# Designing an antibody against a Uup C-terminal domain-containing protein

The target was the ABC transporter Uup C-terminal domain-containing protein from an Anaerolineae bacterium.

Target sequence: MSDDLTQAQLYQKLVLAYEELDKKIDALMESVGGHTENMSPRDVQLYRQLAGERDELYNQIKEIEAGWLNDEQ

Starting antibody Fv, numbered sequentially along VH and VL: VH: QVQLVQSGAEVKKPGASVKVSCKASGYTFNKQGISWVRQAPGQGLEWMGWIFPGFGSTSYNQKLQGRVTMTTDTSTSTAYMELRSLRSDDTAVYYCARVLIFGIPIFDYWGQGTLVTVSS VL: DIVMTQSPDSLAVSLGERATINCKSSQSVYIRLYKKDSLTWYQQKPGQPPKLLIYWASTRASGVPDRFSGSGSGTDFTLTISSLQAEDVAVYYCQSQELFPVTFGQGTKLEIK

The two are predicted to dock like this:
């Protein structure tokens, strides 16, 4: 079964995903007590993975916004 | 001067459909979305969904269960909202409103409202 | 869905006095992408459509008098009318959402005492 999204629905989904991912990044920092020197190599790798995923969501969101602004006659 | 002018009041029977129009003027129609909000007598506001004419894309409130369709005609700068399978609890004033910022539900200009009465 | 709860449901305030209307959301309305609280206030006078008053919690819309102000963050927000005037008789609605669906408060009816 296909669940095809309109651009408006996709935008909403992407922004919600961005919000949840950014919360995960905050939770990771909280789990190490806010002390970056206490981050294990695994914590650093996870942080970089999560931040990379957040940046990708940001790029997709901005692509939709740019398409909206450039849709002129 | 931004203006949203809606079609006139309607009386419908249960099971029928209604299509309300919203003619926009005073701005570039394709650059901003149109949202639809309804208000039952003596009640608060309920968001129905919105349409972004530049994309031709829509998003609807799930509580309407696929009974709503929103469209636009860019040549006349007019948005439409159609509600199908009407019930008595669909009796309300139906508003169109301009979305100030793409993707953010801030409604800066509103139409005058269209009363739809659904009665047997 | 976010539940927006306004208090009080109604209030009566003497002309020239301060009116305070509260709005509480069931979860944070802060949007991390925009670094702002997505909290909007509308005024609806009898027989009229709603009118935008304040967005992003504290930004007054164009043409809105200085006596209207919004404050708060996270889940707790306040609309204040510093010196009530006769034309301020209306129902006031807060609005927010974690983007979608859009959710309104139940409204607060403001009357002249």
């Amino acid at each position: 079964m296909s669940d095809d999204l309109t651009q408006a629905q996709l935008y909403q989904k992407l922004v919600l995903a961005y919000e949840e991912l950014d919360k995960k990044i905050d939770a990771l920092m909280e789990s190490v007590g806010g002390h970056t020197e206490n981050m294990s190599p695994r914590d650093v790798q996870l942080y970089r993975q999560l931040a990379g995923e957040r940046d990708e969501l940001y790029n997709q969101i901005k692509e939709i916004e740019a398409g909206w602004l450039n849709d002129e006659q | 001067q931004v203006q949203l002018v809606q079609s006139g009041a309607e009386v419908k029977k249960p099971g029928a459909s209604v299509k309300v129009s919203c003619k926009a003027s005073g701005y570039t129609f394709n650059k901003q979305g149109i949202s639809w909000v309804r208000q039952a007598p003596g009640q608060g506001l309920e968001w129905m969904g919105w349409i972004f004419p530049g994309f031709g894309s829509t998003s609807y409130n799930q509580k309407l269960q696929g009974r709503v369709t929103m469209t636009t005609d860019t040549s006349t700068s007019t948005a439409y909202m159609e509600l199908r399978s009407l019930r008595s609890d669909d009796t309300a004033v139906y508003y169109c409103a301009r979305v100030l910022i793409f993707g953010i539900p801030i409604f800066d200009y509103w139409g005058q409202g269209t009363l739809v009465t659904v009665s047997s | 869905d976010i539940v927006m709860t306004q208090s009080p449901d109604s209030l009566a305030v003497s002309l020239g006095e301060r009116a305070t209307i509260n709005c509480k959301s069931s979860q944070s309305v802060y949007i991390r992408l925009y670094k702002k609280d997505s909290l909007t206030w509308y005024q609806q006078k009898p027989g009229q459509p709603p009118k935008l008053l304040i967005y992003w919690a504290s930004t007054r819309a164009s043409g809105v008098p200085d006596r209207f102000s919004g404050s708060g963050s996270g889940t707790d927000f306040t609309l204040t009318i510093s010196s009530l005037q006769a034309e301020d008789v209306a129902v006031y609605y807060c609005q927010s959402q974690e983007l979608f669906p859009v959710t309104f408060g139940q409204g607060t009816k403001l009357e002249i005492k």

All structures and outcomes described here are computed predictions, unverified by measurement.

## CDR-L3 and the long target helix

The first mutant carried VL F100→V, replacing a ring that rested against target Q12. Swapping in valine was predicted to leave an equally good binder. The smaller side chain only grazed Q12, and VH K31 stopped packing against target E72, so neither contact seemed critical. The starting design remained the parent.

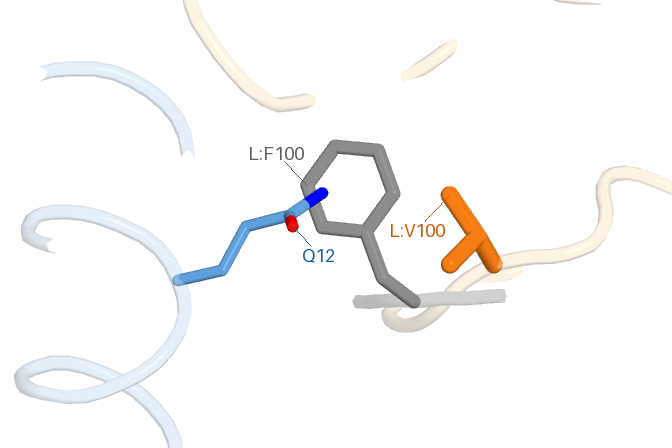
VL F100→V beside target Q12, with the old side chain gray, the new one orange and target residues blue. Each close-up shows one of several predicted models, with close polar atoms joined by dashes; the discussion ignores those that don't recur across predictions.

VL E98→D shortened an acidic side chain that brushed target L16 and E19. Modelled binding was flat against the parent, which was retained. Aspartate made no lasting contact, suggesting that those glancing touches had contributed little.

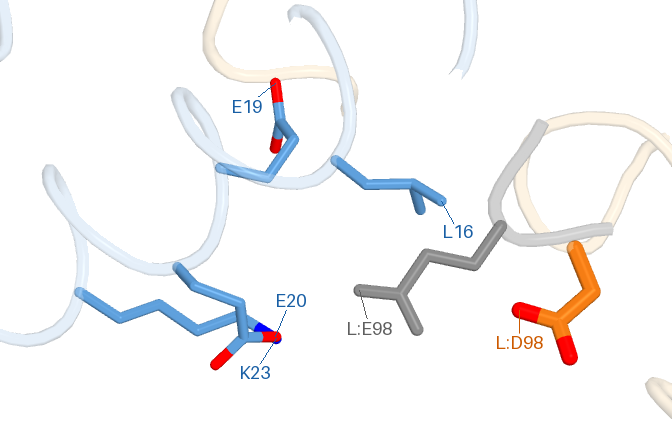
VL E98→D with target L16, E19, E20 and K23.

## The heavy-chain aromatics and the light-chain loops

Next came VH P53→L + VH F55→K + VL R32→Y. The proline had grazed target W68, and the phenylalanine had lain against Q7, I64, G67 and W68. The arginine had packed along target E19, D22 and K23, with salt bridges to D22 and D26 and a backbone hydrogen bond to E19. Predicted engagement of the target fell sharply, and the model could not place the binder reliably. Losing either the hydrophobic contact or the salt bridges could have been responsible.

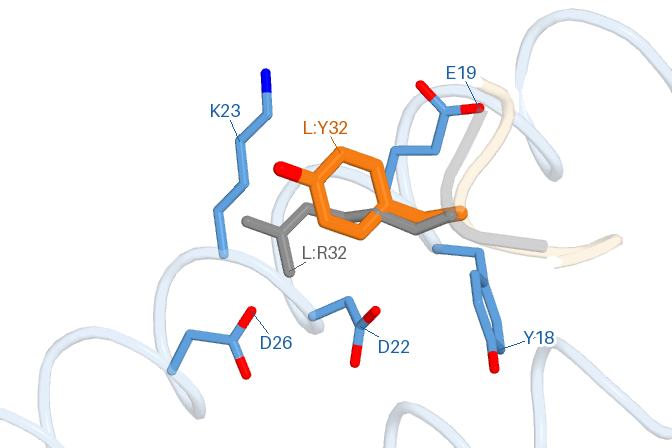
VL R32→Y with target Y18, E19, D22, K23 and D26.

VH F52→R + VH F55→Y + VL R32→Y altered the same salt-bridging arginine and both CDR-H2 rings, of which VH F52 had touched target A8 and W68. The combination greatly weakened the computed interaction, leaving no trustworthy pose. It plausibly put a charge in a nonpolar spot while removing one from an acidic spot.

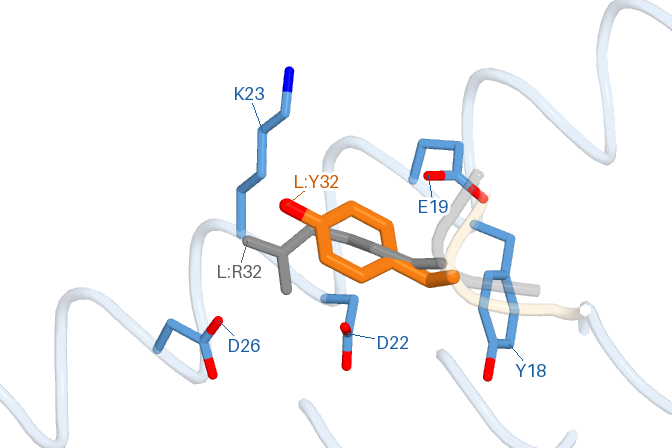
VL R32→Y overlaid on the parent's pose, with target Y18, E19, D22, K23 and D26.

VH F102→I + VL I31→N + VL R32→G replaced a ring packed against target Y11, I64 and W68, an isoleucine skimming E19, and the arginine. This mutant was predicted to bind far more weakly, with no settled position. Glycine cannot form salt bridges and isoleucine offers no flat face, but their effects could not be separated.

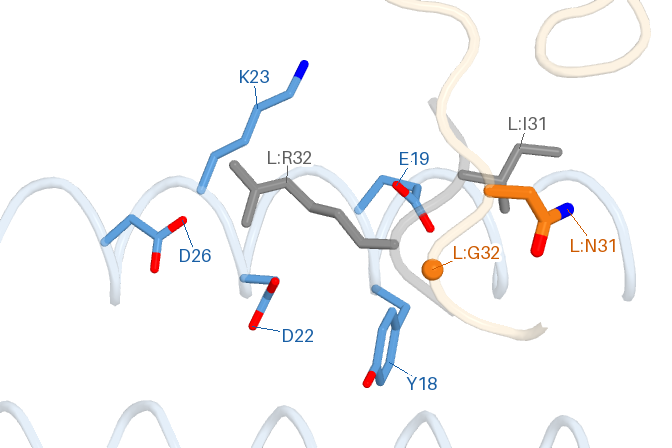
VL I31→N + VL R32→G overlaid on the parent's pose, with target Y18, E19, D22, K23 and D26.

VL P101→L changed a residue with no persistent target contact. I'd call it neutral for predicted binding, and it was not kept. Leucine also stayed clear of the target, which probably explains the tolerance.

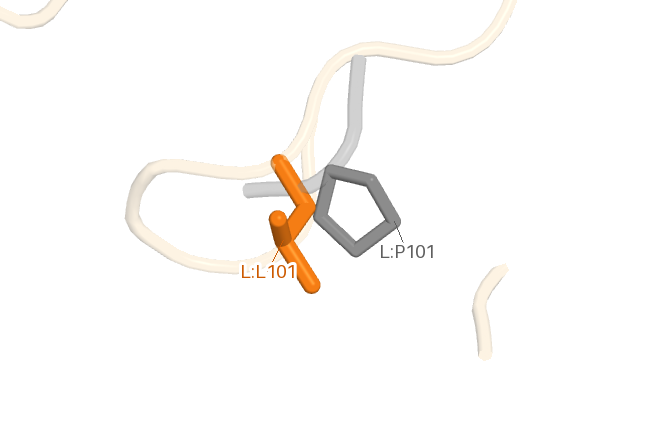
VL P101→L, with the old binder overlaid on the new pose and no target residue near enough to draw.

VL R32→I + VL L33→P + VL F100→L changed the arginine, the ring on target Q12, and a leucine nestled among target V15, Y18, Y58 and I61, whose backbone hydrogen-bonded to E19. Swapping in this trio was expected to give a much weaker binder. No dependable pose emerged. Besides the missing charge, proline lacks a backbone NH and may have disrupted the loop's hydrogen bonding.

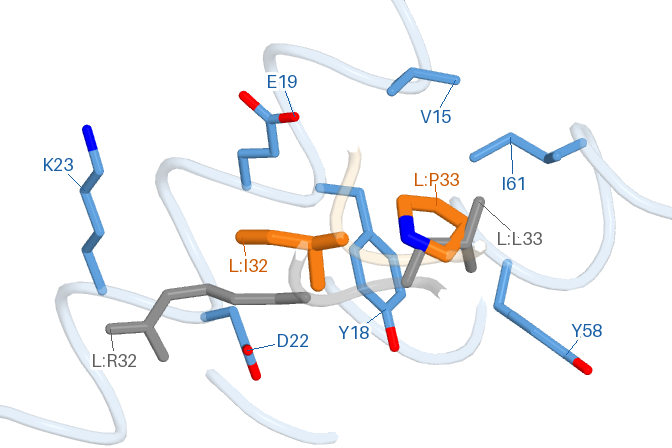
VL R32→I + VL L33→P with target V15, Y18, E19, D22, K23, Y58 and I61.

VH F52→L + VL I31→L + VL R32→W replaced the ring on target A8 and W68, the light touch on E19, and the salt-bridging arginine. Computed binding was far down against the parent, and the pose was uncertain. Tryptophan's bulk was probably no substitute for positive charge, although the leucines may also have mattered.

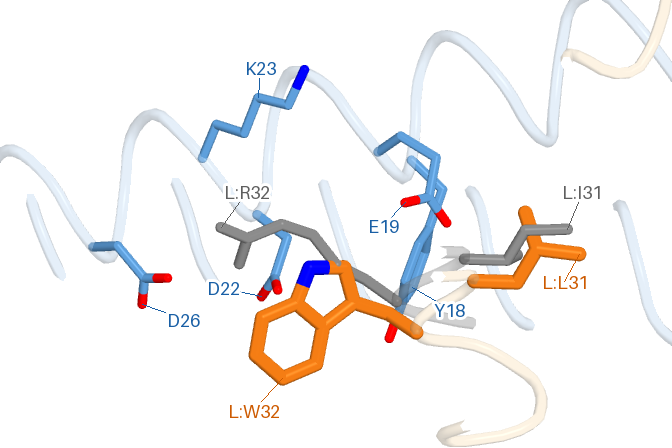
VL I31→L + VL R32→W overlaid on the parent's pose, with target Y18, E19, D22, K23 and D26.

VH F102→R changed only the ring lying against target Y11, I64 and W68. Modelled engagement waned drastically, with no reliable placement. This replacement stood alone, so the loss could be assigned to it: that largely nonpolar surface likely favored an aromatic face over a flexible, charged side chain.

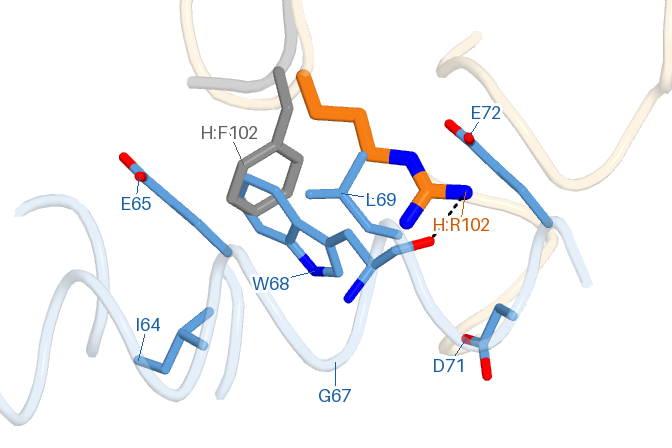
VH F102→R with target I64, E65, G67, W68, L69, D71 and E72.

VH F55→L replaced the ring covering target Q7, I64, G67 and W68. The thing to know is that it left the predicted interaction about the same, so the parent stood. Leucine still reached Q7 and W68, suggesting that a smaller hydrophobic group sufficed here.

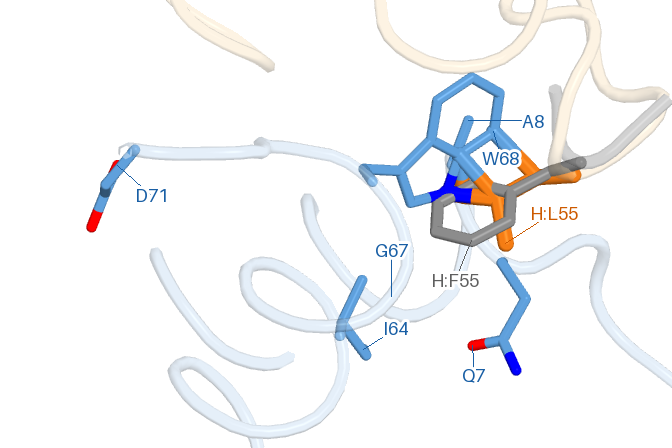
VH F55→L with target Q7, A8, I64, G67, W68 and D71.

VL I31→P + VL E98→G + VL L99→G removed slight contacts with target L16 and E19, along with a leucine resting on V15. The set was predicted to weaken binding severely, and the binder found no convincing position. Although the arginine remained, a proline beside it and two glycines in CDR-L3 may have disturbed the loops' shapes.

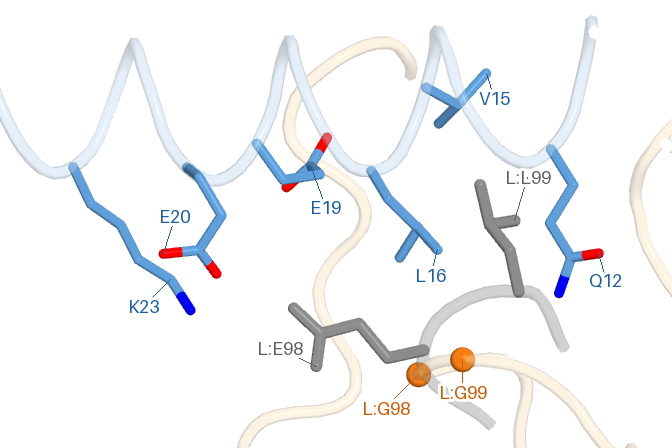
VL E98→G + VL L99→G overlaid on the parent's pose, with target Q12, V15, L16, E19, E20 and K23.

## Around target Y11, E65 and E72

In VH Q32→R + VH F55→Y + VH G103→L, the glutamine had grazed target W68, the phenylalanine had covered the patch around W68, and the glycine had scarcely reached Y11. I'd call this mutant a big winner for predicted binding, and it became the parent.

VH R32 formed a salt bridge with target E72, VH L103 packed against A8 and Y11, and VH F102 gained contact with L69. VH Y55 held no stable contact in this model. Charge pairing and added nonpolar packing were plausible causes, but no replacement was isolated.

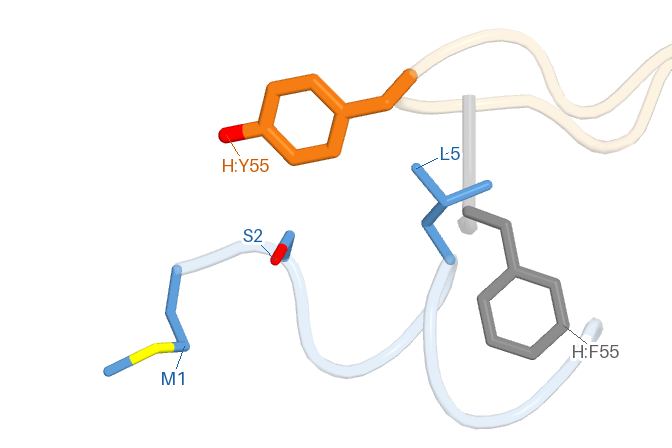
VH F55→Y with target M1, S2 and L5, the old binder overlaid on the new pose.

VH I104→F + VL Y30→W + VL Y34→K changed two residues without regular target contacts and a tyrosine that, in this parent, hydrogen-bonded to target Y11 and E65. Swapping them in gave a stronger predicted binder, and all three were carried forward.

VL K34 formed a salt bridge with target E65, despite lying near the like-charged K62. VH F104 brushed Y11, and VL W30 brushed E19. Meanwhile VH F102 picked up target A8 and lost E65 and L69. The salt bridge may have helped, though the gain belonged to the set.

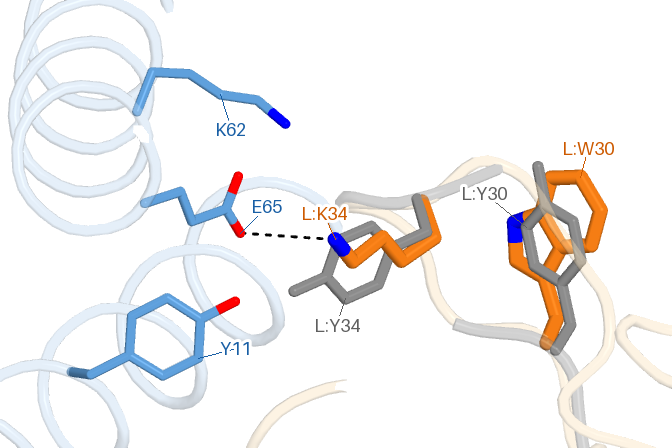
VL Y30→W + VL Y34→K with target Y11, K62 and E65.

## The acidic patch and the surrounding loops

VL R32→E reversed the charge of the residue bridging target D22 and D26. Predicted binding dropped far below the parent's, with no credible pose. Glutamate would be expected to repel this acidic patch. The result also suggested a common thread among the earlier tyrosine, glycine, isoleucine and tryptophan mutants at this position: all lacked the positive charge.

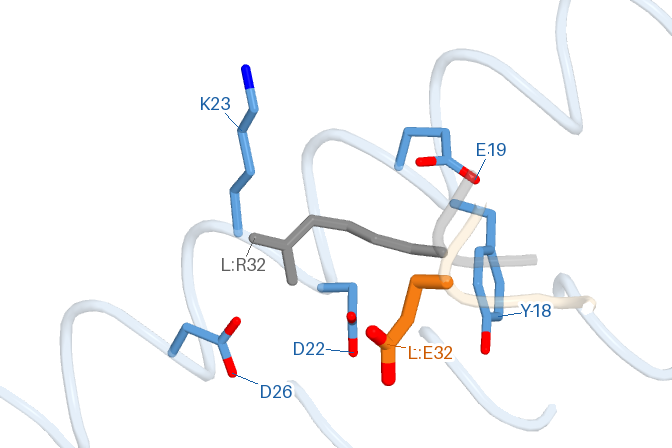
VL R32→E overlaid on the parent's pose, with target Y18, E19, D22, K23 and D26.

VL E98→D was tried again, now in a parent whose glutamate had no sustained target contact. Computed engagement intensified, and this mutant became the parent. Aspartate made no steady contact either, so the contacts did not explain the gain. The same replacement had been neutral earlier, a reminder that an effect can depend on its background.

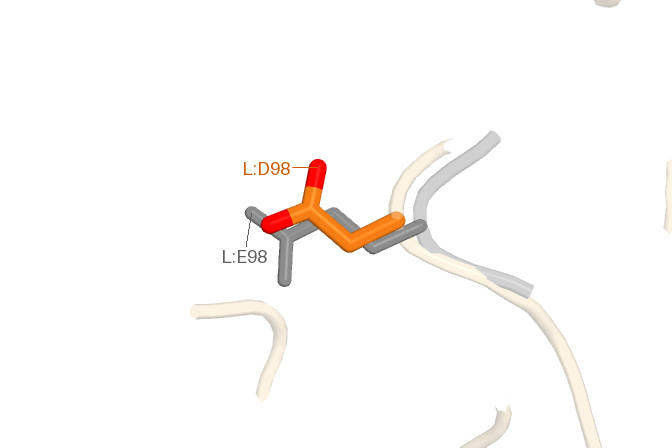
VL E98→D, with no target residue near enough to draw.

VH K31→I + VH Y55→E + VH L103→D replaced a lysine now out of regular contact, a tyrosine now resting on target W68 and L69, and a leucine on Y11 and Q12. Together they greatly weakened the modelled interaction and left the pose unresolved. Two carboxylates probably made poor substitutes for nonpolar packing against an already acidic target.

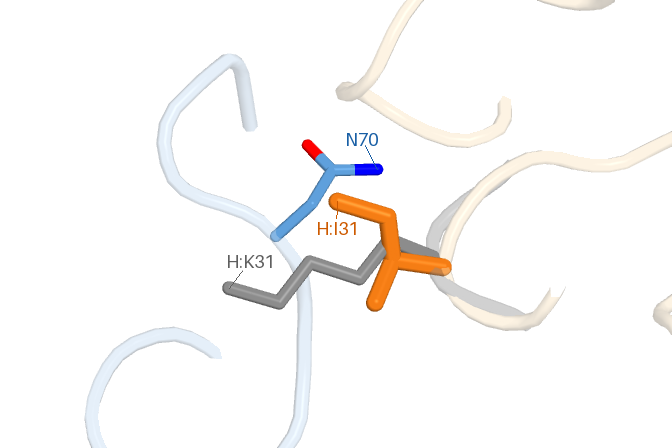
VH K31→I overlaid on the parent's pose, with target N70.

VL I31→Y + VL R32→S + VL L33→I rewrote the stretch that touched target E19, bridged D22 and D26, and sat among V15, Y18, Y58 and I61. Binding was predicted to weaken steeply, with no secure placement. Serine's missing charge fitted the earlier pattern, so this mutant revealed little about either neighboring replacement.

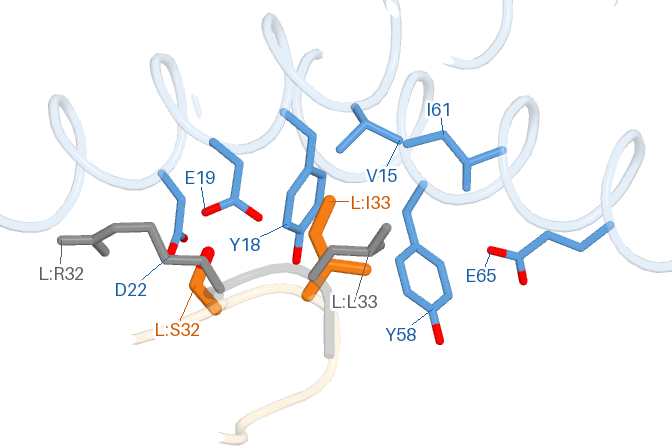
VL R32→S + VL L33→I overlaid on the parent's pose, with target V15, Y18, E19, D22, Y58, I61 and E65.

VH K31→F + VH F102→K + VL F100→H changed the non-contacting lysine, the ring now on target A8 and Y11, and the ring now spanning Q12, V15 and L16. I'd call it a heavy loser for predicted binding. No reliable pose was found. Lysine at VH 102 echoed the earlier arginine, although the other replacements could have contributed.

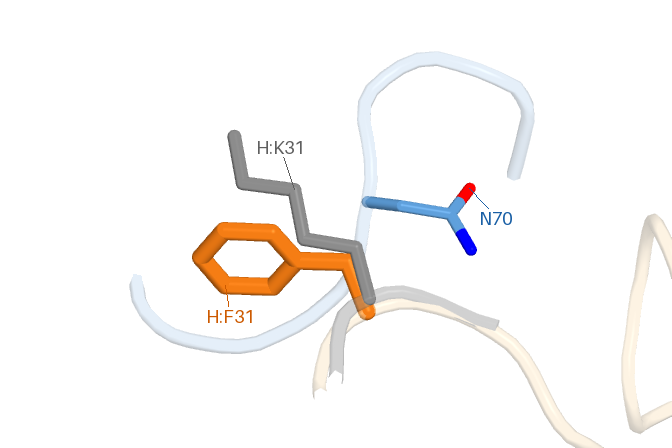
VH K31→F overlaid on the parent's pose, with target N70.

## The interface as a whole

The best design combined VH Q32→R + VH F55→Y + VH G103→L + VH I104→F with VL Y30→W + VL Y34→K + VL E98→D. It was predicted to bind far better than the starting design, with a confidently modelled interface.

Its sequence: VH: QVQLVQSGAEVKKPGASVKVSCKASGYTFNKRGISWVRQAPGQGLEWMGWIFPGYGSTSYNQKLQGRVTMTTDTSTSTAYMELRSLRSDDTAVYYCARVLIFLFPIFDYWGQGTLVTVSS VL: DIVMTQSPDSLAVSLGERATINCKSSQSVWIRLKKKDSLTWYQQKPGQPPKLLIYWASTRASGVPDRFSGSGSGTDFTLTISSLQAEDVAVYYCQSQDLFPVTFGQGTKLEIK

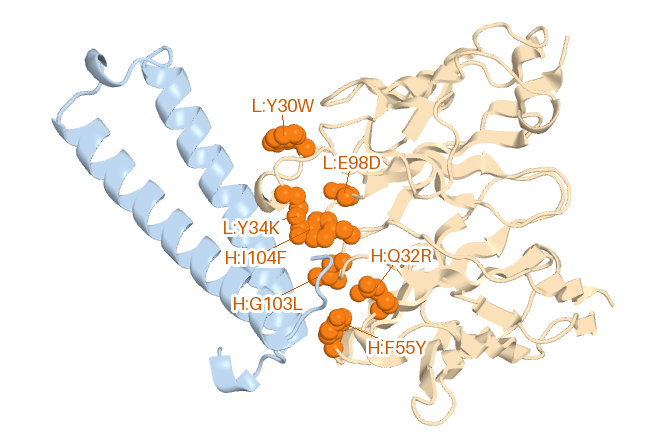
The whole final complex, with the target pale blue, the binder pale orange and side chains differing from the start as orange spheres.

Above all, the predictions favored arginine at VL 32, facing target D22 and D26, and phenylalanine at VH 102, ending against A8 and Y11. At each, a single replacement was enough to cause a large predicted loss.

Around these, the favored design placed leucine at VL 33 among target V15, Y18, Y58 and I61, with its backbone bonded to E19, and lysine at VL 34 opposite E65. Nonpolar side chains at VH 103, VL 99 and VL 100 covered the helix face from Y11 to E19. VH Y55 lay on W68 and L69, while VH L100 and VH I101 reached E72 and Q73. Support for these choices was less direct. The VH R32 salt bridge was not among the final contacts, and the benefit of VL D98 remained unexplained.

The predictions argued against removing the positive charge at VL 32 or the ring at VH 102. More tentatively, they disfavored charged residues at VH 52, 55 and 103, and new prolines or glycines in the contacting light-chain loops.